Interviewer: What is the target?

Designer: A pentatricopeptide repeat-containing protein from a flowering plant, possibly just one domain of it. The binder is a nanobody. All binding effects described here are predicted from computed structures, not measured.

Interviewer: The target reads: MELQGFKPDRVAFIAVLTACRHGGLVREGMELFGQMKKSYGVDPEIDHYHCMVDLLARCGHHKEAEKMIAIMPFPPNALIWRSFLEGCRRHKTTEYQALGLTQLTNN

The starting nanobody, numbered sequentially, reads: QVQLVESGGGLVQPGGSLRLSCAASRSISSMLETGWYRQAPGKERESVASHFIGVFTLYADSVKGRFTISRDNAKNTVYLQMNSLKPEDTAVYYCTTRSASERGQSWGQGTQVTVSS

Folding the sequences together gives this model.
């Protein structure tokens, strides 16, 4: 999504990523997330990463959700792992379910 | 503008394989998106496989498990390995890149892939 003349801040990105999550708009969410720093100068924060993890996991993109957790520049919290685990249960991906359960148990 | 040149298309039987290549005139390692779209006759162009921000890979559901996108950043080349091809994969395949700047998305001229018995 290209928004000429609009300069979104961190809160605006939460809103649009949340809308992508609710709509299952994986490609659109990835495009917006990728544009945050490079196009708009907004550093992604834990809430932005959480929105993306939830979106990816809900839509069955578990490998990409794991990568999102791996690249975030701060420790993931229990909410992020719960979103990851819920997506794995929805799609019955047992390998990723074990990862999510292990992280929640050890943290 | 980034120039993109696709190669590797052709005619193949169902169950066969093809490997598409796309040579870019500039570095692809810094692109927001590098990937492949396709357009079958009478249909809209659709995403097939893409790299995002150098880390993430997305596949269309219809090709997941059969197609693999990869790249060689040193050669500025993107590849699409297509296995277990089906007649519904018949289309013109386009290479694309999207930069972080507002210069828009660049497209190659396309390479025809035809899967028929």
């Amino acid at each position: 999504m290209e928004l000429q003349g609009f300069k979104p801040d961190r809160v605006a990105f939460i809103a649009v990523l949340t809308a992508c999550r609710h709509g299952g708009l994986v490609r659109e969410g990835m495009e917006l997330f990728g544009q945050m720093k490079k196009s708009y100068g907004v550093d992604p924060e834990i809430d932005h990463y959480h929105c993306m993890v939830d979106l990816l996991a809900r839509c069955g993109h578990h490998k990409e959700a794991e990568k999102m957790i791996a690249i975030m520049p701060f420790p993931p919290n229990a909410l992020i792992w719960r979103s990851f685990l819920e997506g794995c249960r929805r799609h019955k991906t047992t390998e990723y379910q074990a990862l999510g359960l292990t992280q929640l148990t050890n943290n | 503008q980034v120039q993109l040149v696709e190669s590797g298309g052709g005619l193949v039987q169902p169950g066969g394989s093809l490997r598409l290549s796309c040579a870019a005139s500039r570095s692809i390692s810094s692109m927001l998106e590098t990937g492949w779209y396709r357009q079958a006759p009478g249909k809209e162009r659709e995403s097939v496989a893409s790299h995002f921000i150098g880390v993430f890979t997305l596949y269309a559901d219809s090709v997941k498990g059969r197609f693999t996108i990869s790249r060689d950043n040193a050669k500025n080349t993107v590849y699409l390995q297509m296995n277990s091809l089906k007649p519904e994969d018949t289309a013109v395949y386009y290479c694309t890149t999207r930069s972080a700047s507002e210069r828009g998305q660049s497209w190659g001229q396309g390479t025809q892939v035809t899967v028929s018995s």

Where is the site?

Designer: Mostly on target helices, where Met30, Met68 and Ile71 offer a greasy surface among charged Arg27, Glu31, Lys38, Glu64 and Lys67. Below, changed residues are the binder's, and what they touch is the target's.

Interviewer: The first candidate makes Ser30→Glu in CDR1, plus Ser50→Glu and Val55→Glu in CDR2. What do the old residues touch?

Designer: Ser30 grazes Lys38, Ser50 hydrogen-bonds to Arg27, and Val55's backbone bonds to Lys67. The predicted effect is positive, making this the running best. Glu50 packs against Arg27 and forms a salt bridge, the likeliest source of the gain, since Glu30 and Glu55 find no steady partner. Elsewhere, binder Ile53 gains contact with Lys38, while binder Thr57 loses its backbone bond to Glu64.

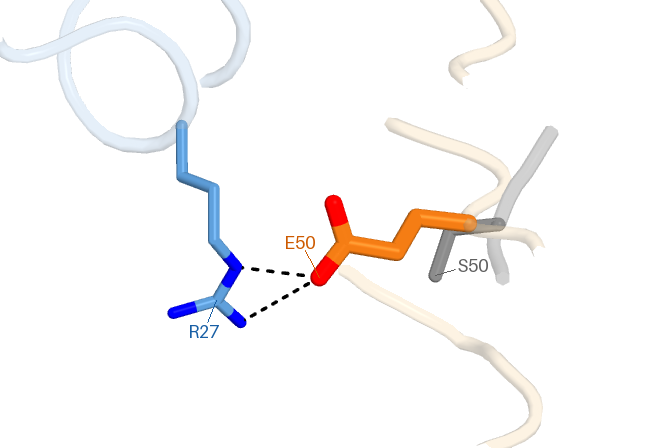
Ser50→Glu beside target Arg27, with the old side chain gray, the new one orange and target residues blue. Throughout, dashed lines are the polar contacts of just the one model drawn; the text goes by what most predictions agree on, which may be fewer bonds.

Interviewer: What about Glu33→Lys in CDR1 with Thr57→Ser in CDR2?

Designer: Glu33 sits near like-charged Glu31, and Thr57 brushes Met30, Glu64 and Lys67. The pair is predicted to be harmless but no real help, so the running best stands. Lys33 forms a salt bridge with Glu31, and Ser57 only grazes Glu64. The contacts don't explain why that bridge brings no net gain.

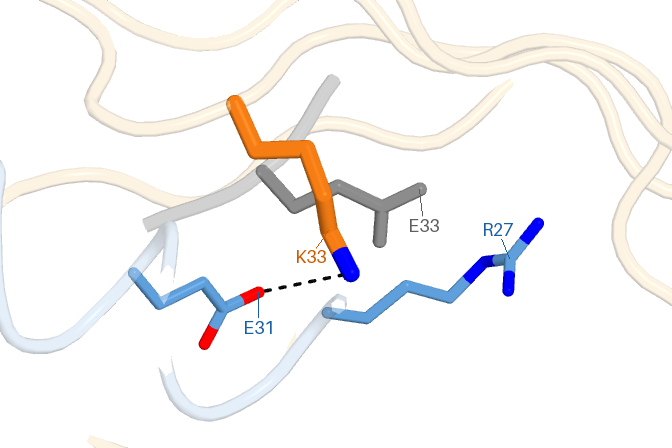
Glu33→Lys with target Arg27 and Glu31.

Interviewer: And Leu32→Ile, Glu50→Gly and Phe56→Val?

Designer: Leu32, in CDR1, rests on Glu31 and Gln35, and Glu50 pairs with Arg27. Phe56, in CDR2, covers Met30, Phe33, Gly34, Met68 and Ile71. The predicted effect is strongly negative, with no reliable docking. Losing both a charge pair and a broad ring probably strips away too much.

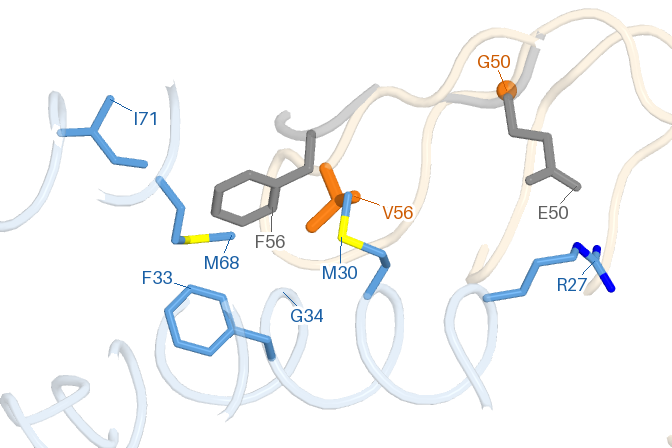
Phe56→Val and Glu50→Gly on the earlier pose, near target Arg27, Met30, Phe33, Met68 and Ile71.

Interviewer: Suppose Leu32→Ile comes with Glu50→Asp and Phe56→Tyr?

Designer: The same contacts are at stake, and the set is predicted to be harmful. The binder sits differently: Ile32 meets Met30 and Glu64, Asp50 pairs with Lys67, and Tyr56 packs only against Phe33 and Ile71. Aspartate may be too short for the original bridge, and tyrosine's hydroxyl may suit the greasy patch poorly.

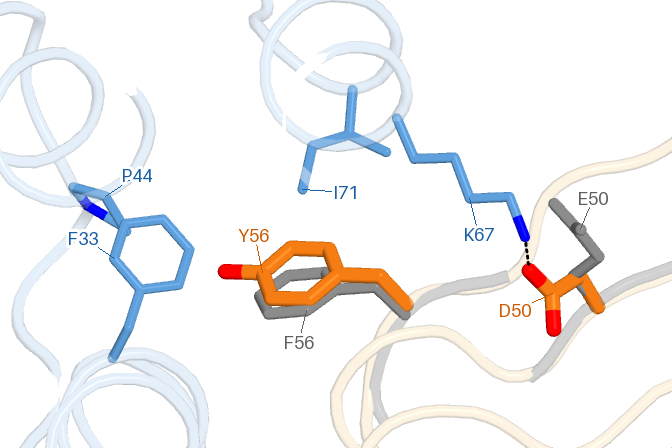
Phe56→Tyr and Glu50→Asp, with the old binder overlaid on the new pose, near target Phe33, Lys67 and Ile71.

Interviewer: How do Leu32→Val, Gly54→Arg and Arg98→Tyr fare?

Designer: Leu32 lies against Glu31 and Gln35, Gly54 in CDR2 skims Gly34, and Arg98 in CDR3 forms a salt bridge with Glu31. Together they are predicted to be very harmful, leaving the placement uncertain. Tyrosine cannot supply that charge, and arginine may not fit where glycine sat.

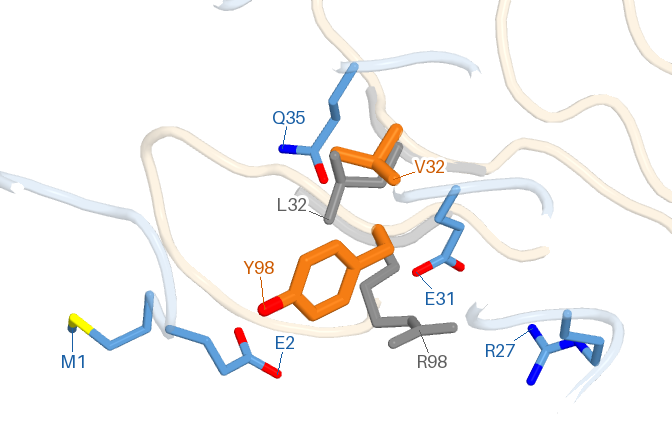
Leu32→Val and Arg98→Tyr on the earlier pose, near target Arg27, Glu31 and Gln35.

Interviewer: What of Glu50→Ser, Phe52→Leu and Arg98→Gly?

Designer: Glu50 and Arg98 hold Arg27 and Glu31 respectively, while Phe52, in CDR2, lies across both and Met30. Here the predicted effect is negative. In an altered pose, Ser50 hydrogen-bonds to Lys38, Leu52 packs on Met30 alone, and Gly98 has no lasting contact. Those two bridges may help set the binder's orientation.

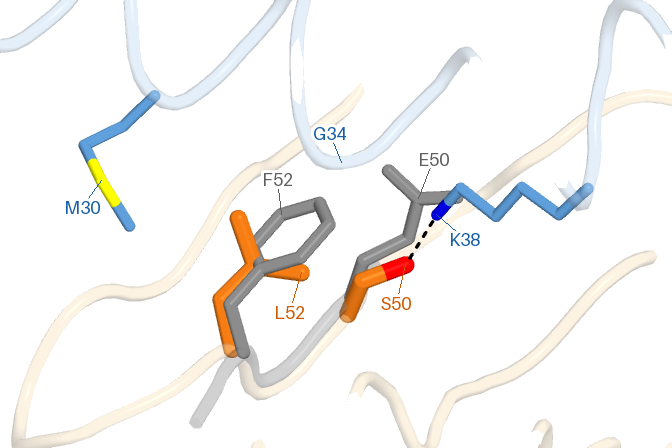
Phe52→Leu and Glu50→Ser, with the old binder overlaid on the new pose, near target Met30, Gly34 and Lys38.

Interviewer: And Leu58→Ile with Tyr59→Trp, both in CDR2?

Designer: Leu58 nestles against Val26, His61 and Glu64, and Tyr59 just reaches Glu64. The predicted effect is sharply negative, and no convincing complex emerges. Isoleucine's branching near the backbone or tryptophan's bulk could spoil the fit.

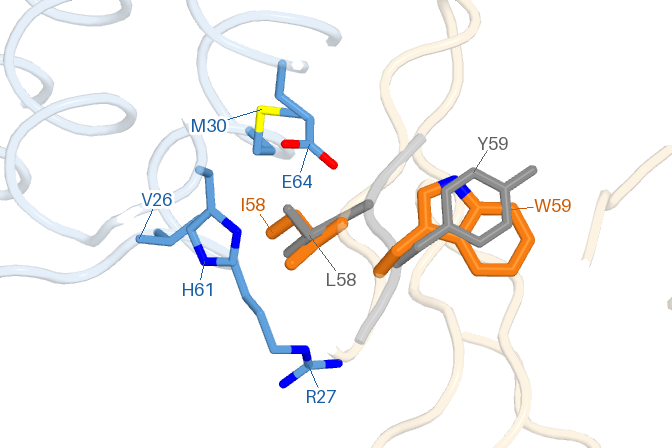
Leu58→Ile and Tyr59→Trp on the earlier pose, near target Val26, His61 and Glu64.

Interviewer: What happens with Glu50→Gly and Phe56→Tyr?

Designer: Glu50 holds Arg27, and Phe56 covers the methionine-rich patch. This is predicted to be severely harmful, with no dependable pose. Glycine offers Arg27 neither charge nor packing, although tyrosine may share the blame.

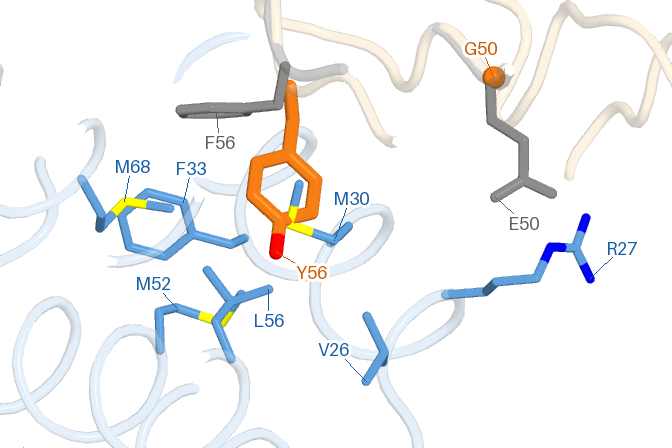
Phe56→Tyr and Glu50→Gly on the earlier pose, near target Arg27, Met30, Phe33 and Met68.

Interviewer: And Glu50→Lys with Phe52→Leu?

Designer: Both old residues touch Arg27, and Phe52 also spans Met30 and Glu31. A large negative effect is predicted, without a settled binding mode. Lysine would likely repel Arg27, and leucine offers less surface than the ring.

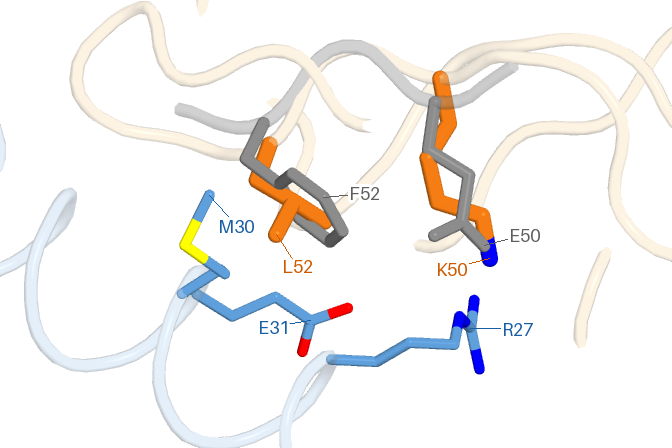
Phe52→Leu and Glu50→Lys on the earlier pose, near target Arg27, Met30 and Glu31.

Interviewer: What about Glu33→Tyr, Phe52→Asn and Tyr59→Arg?

Designer: Glu33 neighbors Glu31, Phe52 spans Arg27, Met30 and Glu31, and Tyr59 grazes Glu64. The trio is predicted to be highly harmful, and the docking becomes doubtful. Small, polar asparagine is plausibly a poor substitute for a ring lying on methionine.

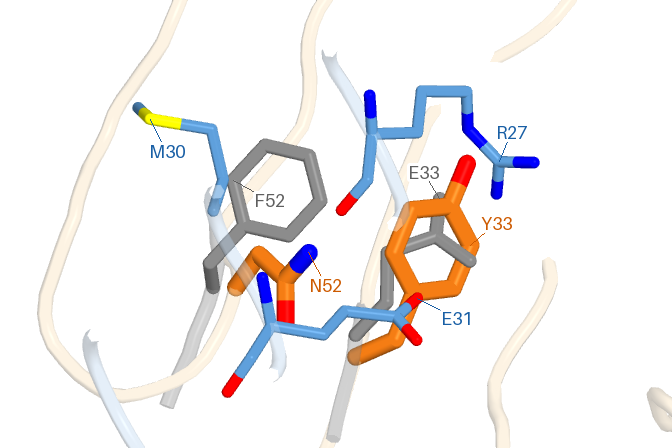
Phe52→Asn and Glu33→Tyr on the earlier pose, near target Arg27, Met30 and Glu31.

Interviewer: How about Glu33→Leu, with Ser101→Gly in CDR3?

Designer: Glu33 faces Glu31's negative charge, and Ser101 has no steady partner. These changes are predicted to be helpful, and both enter the running best. Leu33 lightly touches Glu31, and Gly101 brushes Gln4. Relieving repulsion may contribute, but the lysine candidate relieves it too without a gain, so glycine's flexibility could also matter.

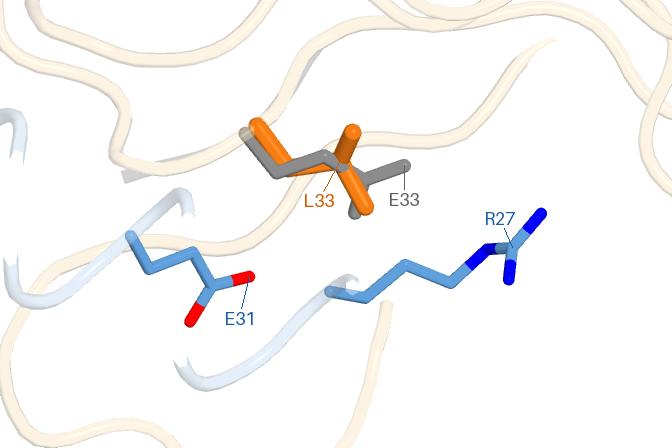
Glu33→Leu with target Arg27 and Glu31.

Interviewer: From there, Leu32→Tyr and Gly101→Leu?

Designer: Leu32 still rests on Glu31 and Gln35, and Gly101 skims Gln4. The predicted effect is heavily negative, with no trustworthy placement. Both changes add bulk, which may crowd the interface or strain CDR3.

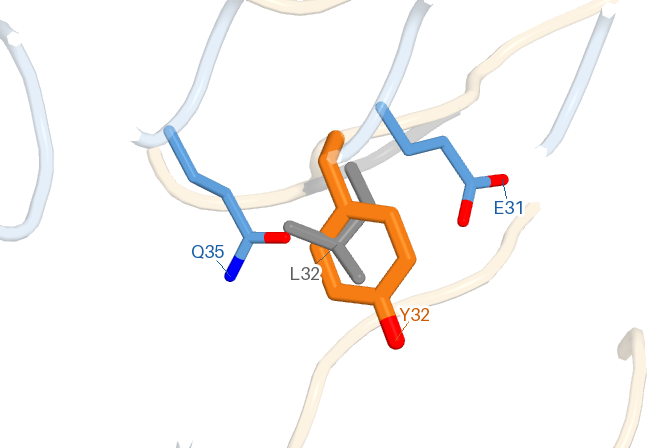
Leu32→Tyr on the earlier pose, near target Glu31 and Gln35.

Interviewer: And Phe56→Trp with Tyr59→Asn?

Designer: Phe56 covers Met30, Phe33, Met68 and Ile71, while Tyr59 hardly meets Glu64. For this pair the predicted effect is positive, and it becomes the running best. Trp56 keeps those partners and adds Lys67, and Asn59 makes a backbone hydrogen bond to Glu64. The broader ring, the new bond or both apparently outweigh a lost salt bridge between binder Lys64 and target Glu64.

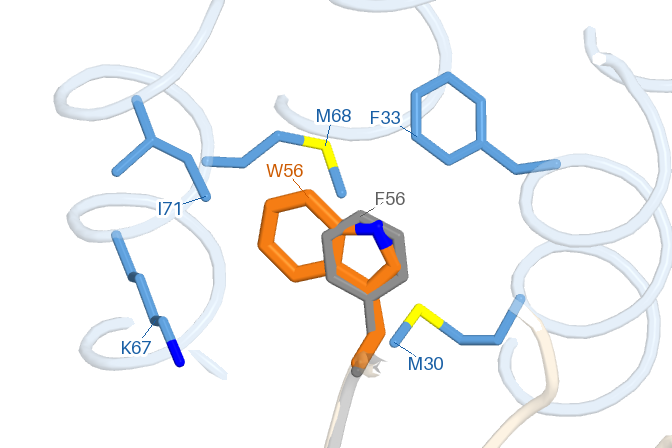
Phe56→Trp with target Met30, Phe33, Lys67, Met68 and Ile71.

Interviewer: What do Leu32→Phe and Thr57→Gln do?

Designer: Leu32 packs against Glu31 and Gln35, and Thr57 brushes Met30 and Glu64. They are predicted to be very harmful, and no credible pose remains. As with tyrosine, a ring may be the wrong shape for position 32, though glutamine's part is unknown.

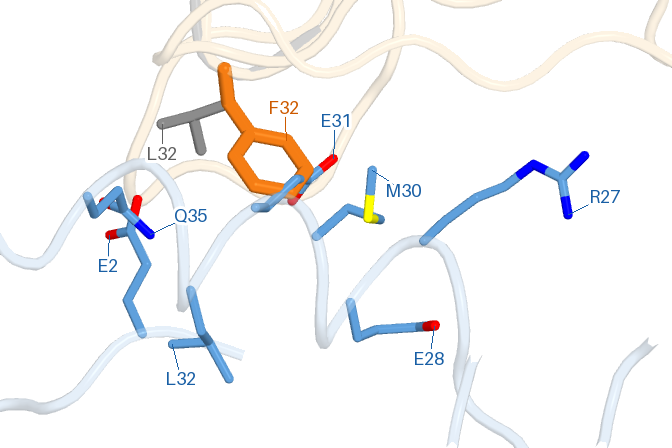
Leu32→Phe on the earlier pose, near target Glu31 and Gln35.

Interviewer: And Gly54→Asn with Arg98→His?

Designer: Gly54 skims Gly34, and Arg98 pairs with Glu31. The predicted effect is strongly negative, leaving the complex ill-defined. Histidine is shorter and mostly uncharged, so it probably loses the bridge, and position 54 may lack room for a side chain.

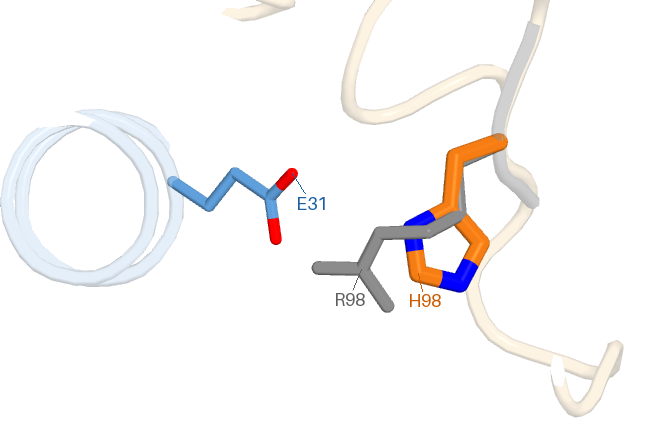
Arg98→His on the earlier pose, near target Glu31.

Interviewer: What about Glu50→Thr, Phe52→Leu and Ala100→Ser?

Designer: Glu50 and Phe52 both lean on Arg27, the ring also covering Met30 and Glu31, while Ala100 in CDR3 grazes Glu2. The combination is predicted to be severely harmful, with no clear docking. Lost charge and thinner packing around Arg27 are the likely causes.

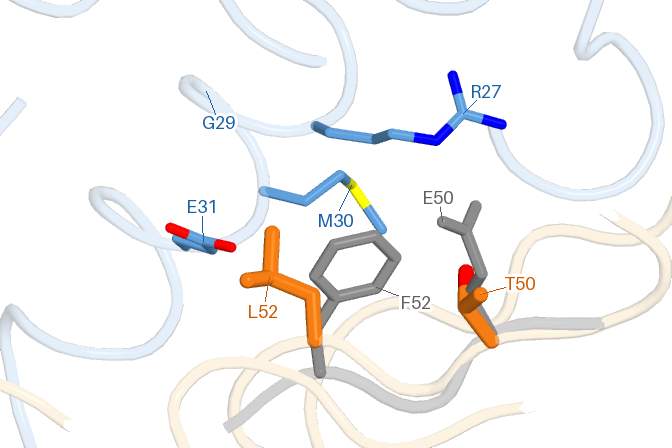
Phe52→Leu and Glu50→Thr on the earlier pose, near target Arg27, Met30 and Glu31.

Interviewer: Which design comes out best overall?

Designer: The one carrying Ser30→Glu, Glu33→Leu, Ser50→Glu, Val55→Glu, Phe56→Trp, Tyr59→Asn and Ser101→Gly. It is predicted to be far better than the start, with moderate confidence in its interface. In this model, Glu30 forms a salt bridge with Lys38, and Gly101's backbone bonds to Glu2.

Its sequence is: QVQLVESGGGLVQPGGSLRLSCAASRSISEMLLTGWYRQAPGKERESVAEHFIGEWTLNADSVKGRFTISRDNAKNTVYLQMNSLKPEDTAVYYCTTRSAGERGQSWGQGTQVTVSS

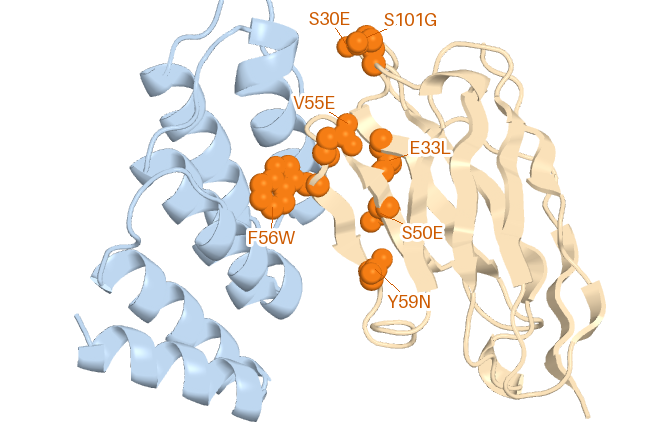
The final complex, with the target pale blue, the binder pale orange and side chains that differ from the start as orange spheres.

Interviewer: So what does this target want from a binder?

Designer: The predictions favor aromatic packing flanked by matched charges. On the binder, that means tryptophan at 56 over the patch around Met30, Phe33, Met68 and Ile71, and phenylalanine at 52 across Arg27, Met30 and Glu31. Glutamate at 50 pairs with Arg27, and arginine at 98 with Glu31. Leucines at 32 and 58 and isoleucine at 53 add packing, while glycine appears to suit 54 and 101.

The predictions disfavor shortening or reversing the acid at 50, shrinking either ring, removing the charge at 98, and putting aromatics at 32. Since every candidate combines changes, each single-position preference remains an inference.